Designing a minibinder against UPF0147 protein Kcr_1432

A phenylalanine on a target loop supplied the only aromatic ring in a largely helical site, where aliphatic side chains lay among polar and charged ones. The target was UPF0147 protein Kcr_1432, from the TACK group, and the binder was a 94-residue helical miniprotein. The structures were predicted and every outcome was inferred from them, with nothing measured.

Target sequence: MVTKKSEKIKEYEALLSEAIQRLDRISQDRSVPRNIRRATTEAIEVLRDERNSYGVRSNKAISILNDIVNDINMPFPTRSEILLIVGLLEKIKD

Starting binder: SRSLADYVSPEDRPLAREVVSAARTLARGGLPINAFWLFIDFFMEKADPEFRRLVQKLADPFRKALRASSPEEKRRYLDEASRRFRELMRRDRQ

Modelled complex:
Amino acid sequence: MVTKKSEKIKEYEALLSEAIQRLDRISQDRSVPRNIRRATTEAIEVLRDERNSYGVRSNKAISILNDIVNDINMPFPTRSEILLIVGLLEKIKD
Amino acid sequence: SRSLADYVSPEDRPLAREVVSAARTLARGGLPINAFWLFIDFFMEKADPEFRRLVQKLADPFRKALRASSPEEKRRYLDEASRRFRELMRRDRQ
Repeated sequence: MVTKKSEKIKEYEALLSEAIQRLDRISQDRSVPRNIRRATTEAIEVLRDERNSYGVRSNKAISILNDIVNDINMPFPTRSEILLIVGLLEKIKD
Repeated sequence: SRSLADYVSPEDRPLAREVVSAARTLARGGLPINAFWLFIDFFMEKADPEFRRLVQKLADPFRKALRASSPEEKRRYLDEASRRFRELMRRDRQ
């Protein structure tokens, strides 16, 4: 039988998995500038750092992504995708 | 009874629903600038001309906030952008 805490952990793991998958697609997209691709790789690294709580991992990744969202050279679809990813991470309130 | 997704072509409605949901999450999570950027970028690109004119009422104070030279001026424009954003979000009934 699944407890309420176990359901929340499953939700957070699903959110992290989706965020990482989306970030990885950006990191491999050669049309995306290198500094942006590097930031998405760094975000993936902090999201996978199991030494930190889900909330700490999420906040670190959001900070990395926020540093680049105002970049004027970012392609339109890429900025929207990064902000959608930040929206997923915001749901992690551990 | 109207969804903000109705203002874009049928092809774009699934993404529009994701954008609206994410913008709401971002704004409630204390990231209103991210919410405004995501909302404006998407709907200025994808919405019909009538809705784009409504979104411009949000975009104008937001751009002024980004250019503001003082914290007080920036706060005034962000407050105006927040009011316009809430007006637009109230149109989303589904």

The binder's first helix lay against target L84, V86, G87 and E90, and its second met target N66, F76, R79, S80, L83 and L84. All replacements were in the binder, and each mutant was compared with the reference, the best design up to that point.

The first mutant was T25I+L31R. T25, in the first helix, rested against target E90, while the loop residue L31 only grazed target N66, V86 and E90. The pair was expected to help and became the reference. I25 now leaned on target K91, and R31 lay along target I62 and E90, forming a salt bridge with the latter. Giving that carboxylate a positive partner was a plausible gain, though neither replacement was tried alone.

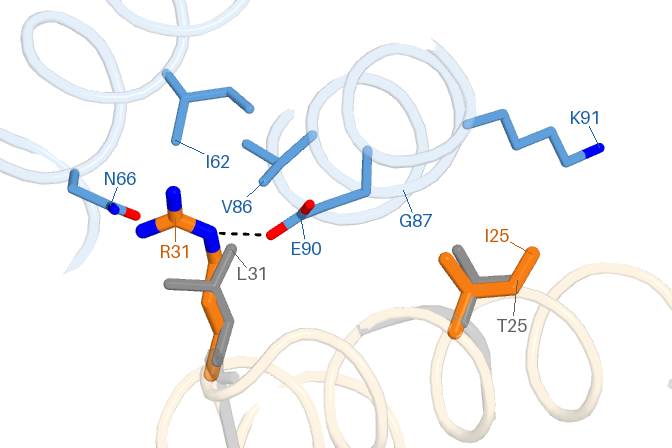
T25I+L31R near target I62, E90 and K91, with old side chains gray, new ones orange and target residues blue. Throughout, dashed lines are the polar contacts of just the one model drawn; the text counts only contacts that most of the models share.

R31K+D41I changed that arginine together with D41, a second-helix residue that touched target F76 and paired with target R79. It was predicted to be severely damaging, and no reliable bound arrangement emerged. Isoleucine could not replace the aspartate's charge, and lysine may have been a poor substitute for the broader guanidinium group.

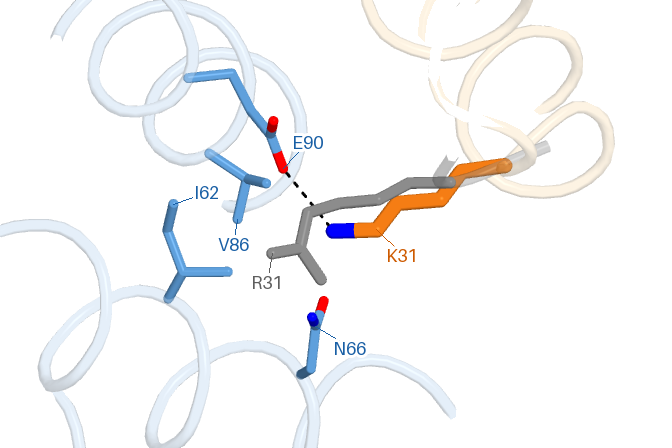
R31K beside target I62, N66, V86 and E90.

In E18Q+N34H, the binder's first-helix E18 had bridged to target R22 and touched L84, while second-helix N34 had hydrogen-bonded to target N66 and touched L83. The mutant was predicted to bind far more weakly. Its placement was uncertain, but a neutralized charge or a bulky ring at a hydrogen-bonding position could each have contributed.

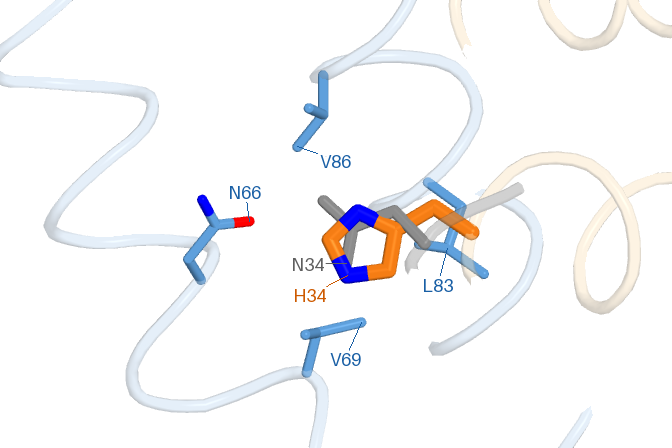
N34H among target N66, V69, L83 and V86.

R31H+E45L altered the binder's partner for target I62 and E90, along with second-helix E45, which lay against target F76. This was expected to hurt badly. H31 made a hydrogen bond to target E90 in place of the salt bridge, and L45 found no lasting contact. Both side chains may have lacked the necessary reach.

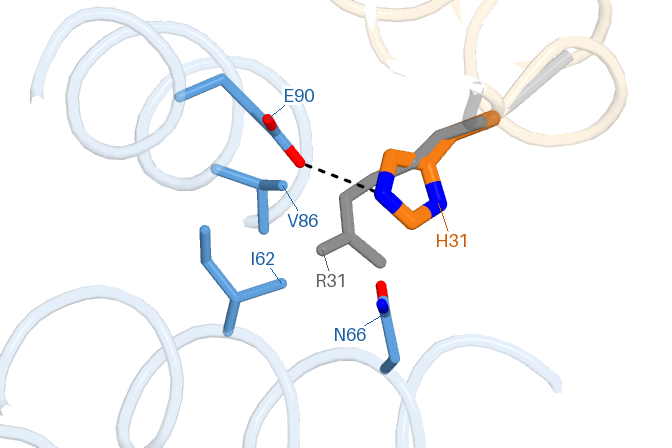
R31H with target I62, N66, V86 and E90.

R31N+L38M changed the same arginine and L38, which nestled from the second helix against target S80, L83 and L84. Predicted binding was much weaker, with no dependable placement. Asparagine could not form the salt bridge, and flexible methionine perhaps fitted less snugly than leucine.

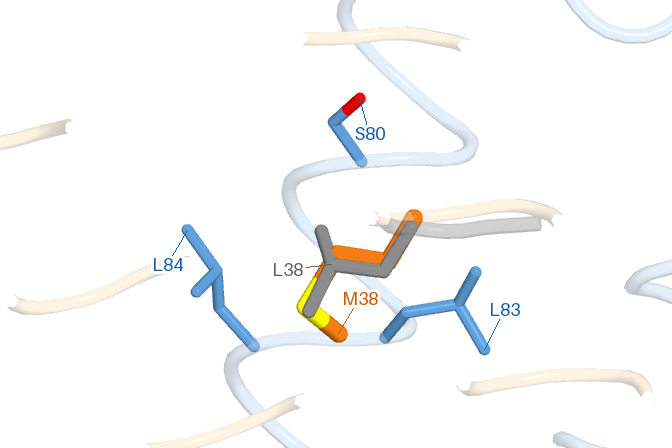
L38M, overlaid on the reference pose, near target S80, L83 and L84.

Y7F+E45D combined a binder loop tyrosine that had no stable target contact with the glutamate beside target F76. These conservative replacements were predicted to be very damaging. D45 still touched the ring and F7 remained unengaged, but binder R31 lost its packing against target I62 and E90. The local contacts did not explain so large an effect.

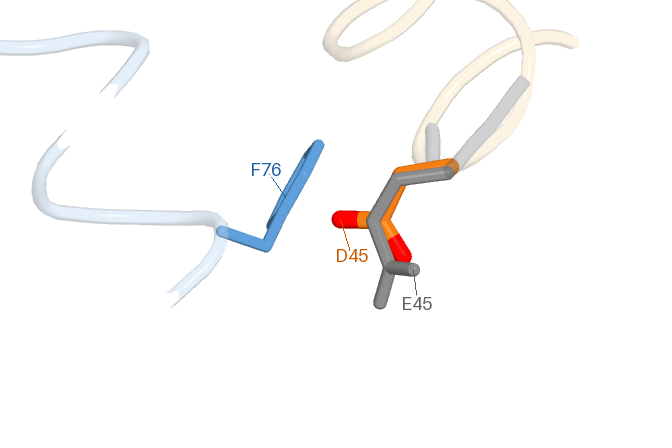
E45D next to target F76.

In L26F+R31S, first-helix L26 had covered target V86 and G87, and R31 had reached target I62 and E90. The mutant was predicted to bind more weakly. F26 spread over target L83, V86 and E90, but S31 held no contact and binder I25 left target K91. The ring's added surface apparently did not make up for those losses.

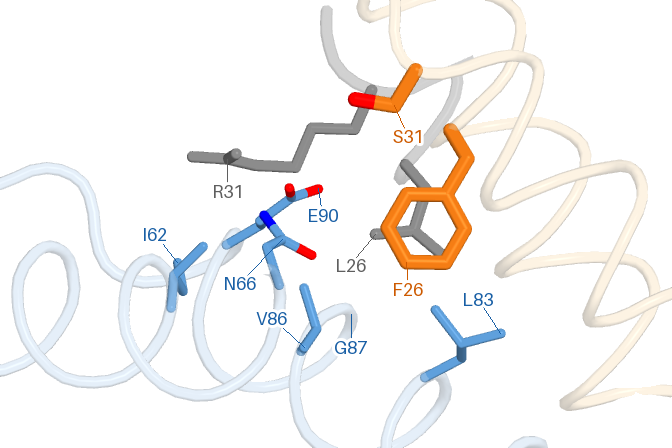
L26F+R31S with target I62, L83, V86, G87 and E90.

L15V+E18D shortened two first-helix residues: L15, which brushed target L84, and E18, which met target R22 and L84. It was expected to hurt considerably. V15 lost touch, D18 only skimmed target L84 and made no salt bridge, and binder R31 left target I62. Aspartate kept the charge but probably could not carry it far enough.

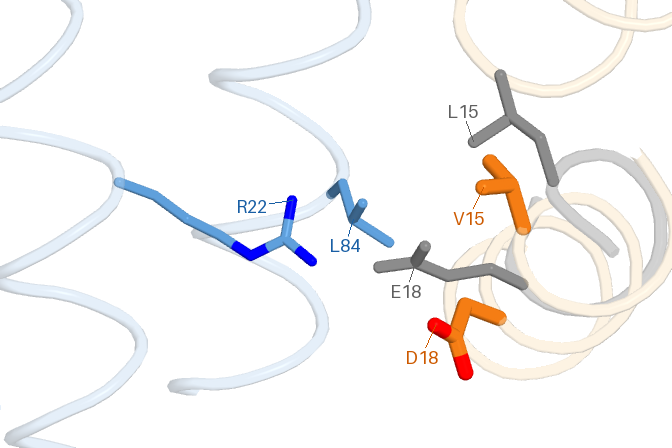
L15V+E18D facing target R22 and L84.

R31N+F42D replaced the arginine paired with target E90 and a second-helix phenylalanine that lightly touched target F76. The combination was predicted to be highly damaging, and no convincing complex formed. Besides removing the salt bridge, it may have put a charge where the binder needed a nonpolar group.

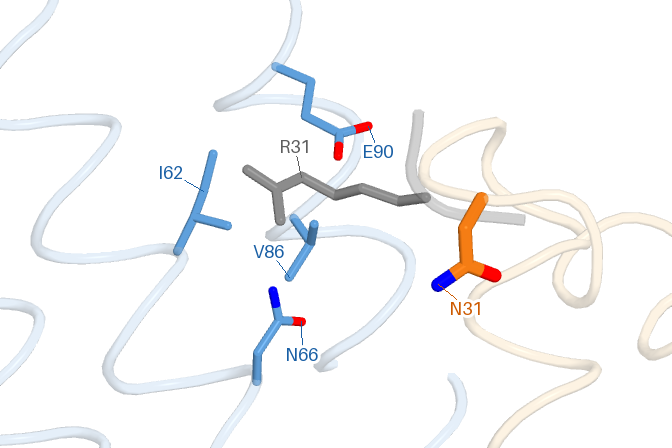
R31N near target I62, N66, V86 and E90.

E18D+E45D trimmed a methylene from each of two binder glutamates, one at target R22 and L84, the other at target F76. Much weaker binding was predicted, and the binder's position was unresolved. With the charges unchanged, side-chain length seemed to matter at one or both sites.

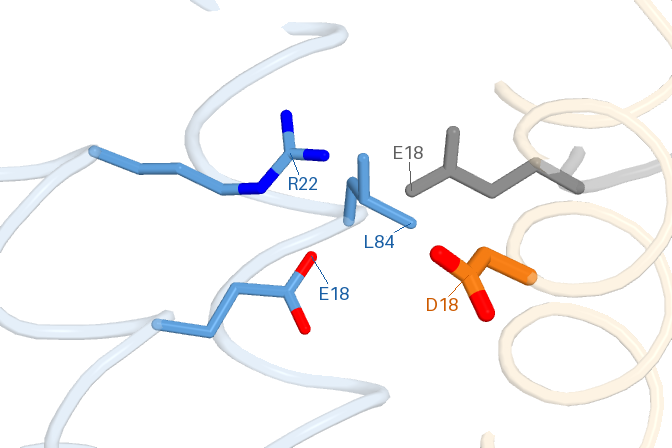
Binder E18D opposite the target's E18, R22 and L84.

L38E+E45K changed the leucine against target S80, L83 and L84 and the glutamate against target F76. It was expected to hurt greatly and gave no trustworthy pose. A carboxylate among leucines would be costly to desolvate, and K45 might have been repelled by target R79.

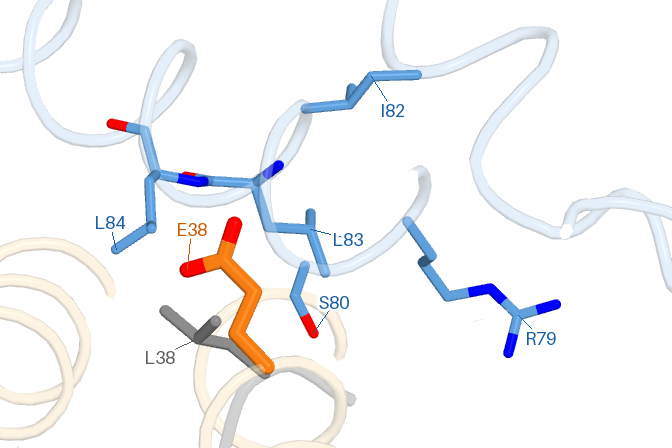
L38E, overlaid on the reference pose, among target R79, S80, L83 and L84.

For W37R+L78S, second-helix W37 had lain against target R79 and hydrogen-bonded to target N70, whereas fourth-helix L78 had no regular target contact. The mutant was predicted to bind far more weakly and could not be placed reliably. R37 would have faced a like charge, and S78 may have loosened the binder's own fold.

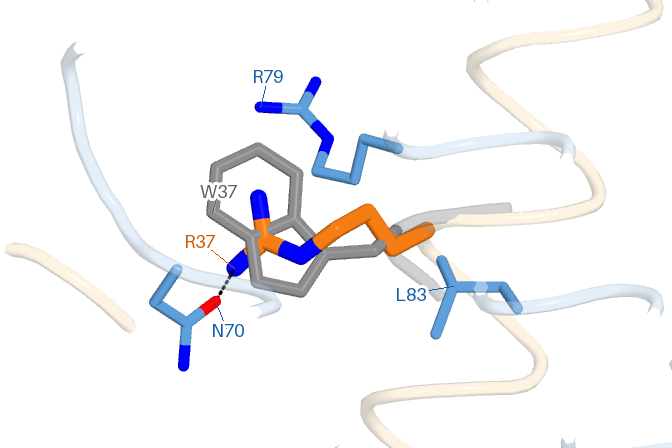
W37R beside target N70, R79 and L83.

L26F+W37Q replaced the leucine over target V86 and G87 and the tryptophan at target N70 and R79. This was predicted to be damaging. F26 added target L83 and E90 to its contacts, and Q37 touched target R79 and L83 without bonding to N70. Binder R31, N34 and D41 also lost their respective interactions with target I62, N66 and F76, suggesting a shift across the interface.

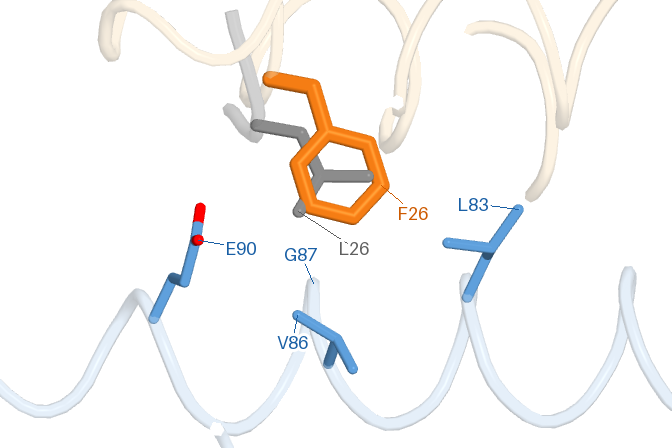
L26F over target L83, V86, G87 and E90.

D41E+E45M changed two binder acids that touched target F76, of which D41 also paired with target R79. It was expected to hurt substantially. Both new residues still met the ring, but E41 hydrogen-bonded to target S80 instead of bridging to R79. Binder I25 gained contact with target E90, while R31 stopped packing there and on target I62. The longer acid may have misplaced its charge.

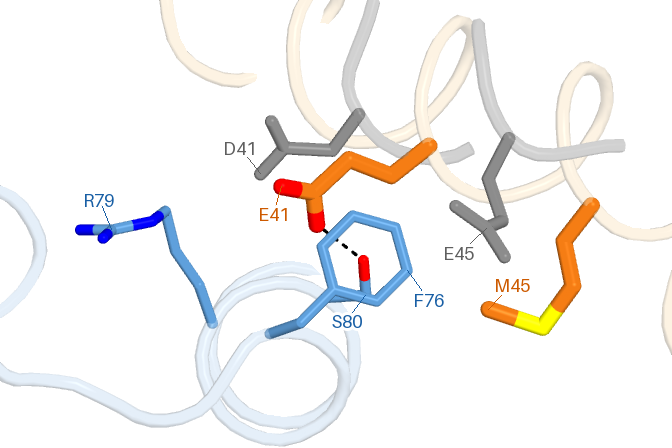
D41E+E45M around target F76, R79 and S80.

In G29A+A59R, first-helix G29 had scarcely reached target E90, and third-helix A59 had no persistent target contact. The mutant was predicted to bind more tightly and became the reference. A29 settled against target E90 and R59 stayed unengaged, while binder R31 kept its salt bridge but lost its packing on target I62 and E90. The added methyl may have filled a gap or steadied the helix, although R59 could also have contributed.

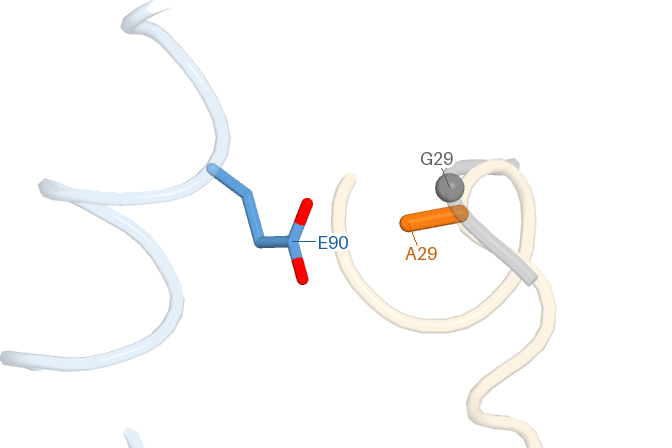
G29A next to target E90.

E18K+A22L changed the binder glutamate at target R22 and L84, and a first-helix alanine that just brushed the same leucine. The pair was predicted to be severely damaging, leaving no credible pose. Charge reversal probably set lysine against arginine, and the larger L22 may have crowded the target helix.

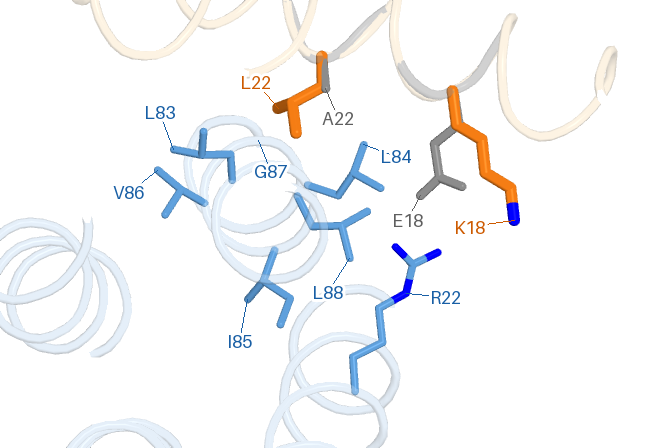
E18K+A22L, overlaid on the reference pose, near target R22, L83, L84 and G87.

V19L+I25Y enlarged first-helix V19, which grazed target L84, and I25, which leaned on target K91. The mutant was predicted to bind much more weakly. Yet L19 now packed against target L84, Y25 covered target E90 and K91, and binder R31 regained its packing on E90. These fuller contacts left the outcome unexplained.

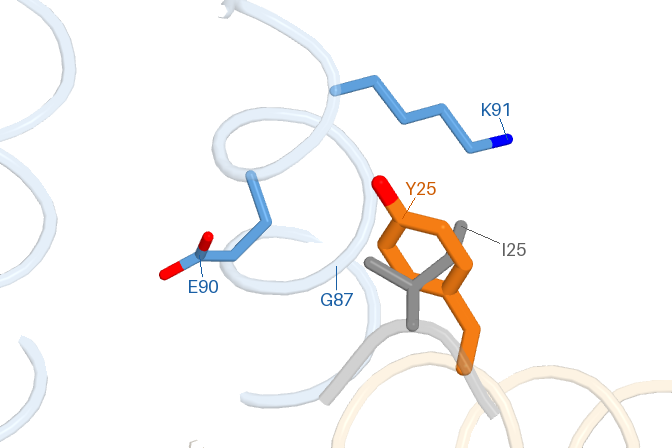
I25Y with target G87, E90 and K91.

R67K+R84Y replaced arginines in the binder's third and fourth helices, neither in sustained contact with the target. It was predicted to be advantageous and became the reference. The new residues did not engage the target either, so any benefit was presumably indirect, perhaps through the binder's fold or overall charge.

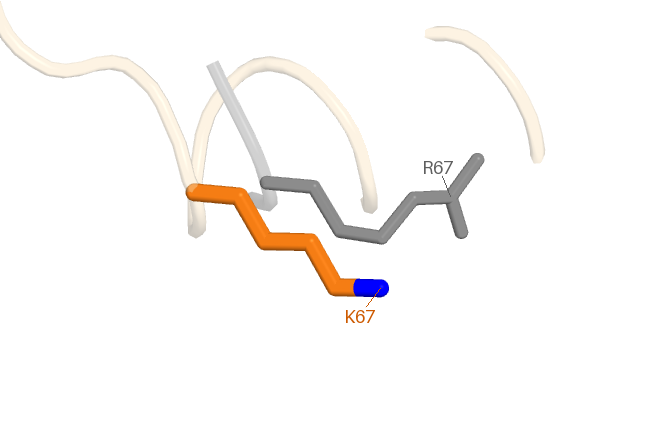
R67K, with no target residue close enough to be drawn.

The best design overall carried T25I+G29A+L31R+A59R+R67K+R84Y. It was predicted to bind far more tightly than the start, with a confidently modelled interface in which binder R31 both packed against and bridged to target E90.

Final binder: SRSLADYVSPEDRPLAREVVSAARILARAGRPINAFWLFIDFFMEKADPEFRRLVQKLRDPFRKALKASSPEEKRRYLDEASRYFRELMRRDRQ

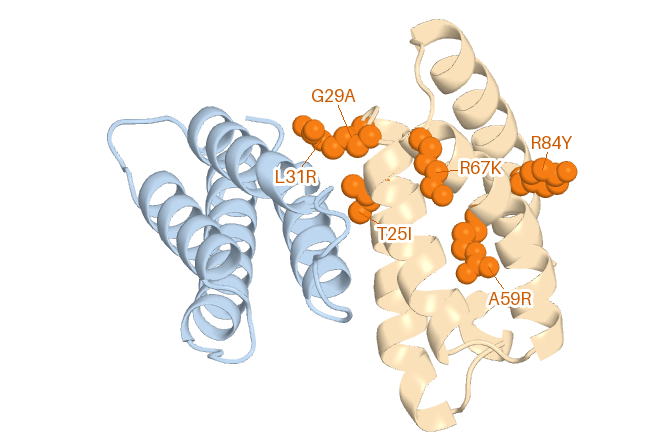
The final complex, with the target pale blue, the binder pale orange and side chains that differ from the start as orange spheres.

The predictions favored a binder with a compact nonpolar center: L26 over target V86 and G87, and L38 against target S80, L83 and L84. Around it they favored complementary charges of suitable length, with binder E18 at target R22, binder D41 at target R79 and binder R31 at target E90. Binder N34 and W37 supplied hydrogen bonds to target N66 and N70, while binder I25, A29 and E45 rested on target K91, E90 and F76, respectively. Because replacements came in pairs, these individual preferences remained inferences. On that evidence, the things to avoid were removing, reversing or resizing the interface charges, putting a charge among the leucines, giving up the hydrogen-bonding side chains, and adding bulk along the first helix merely to touch more surface.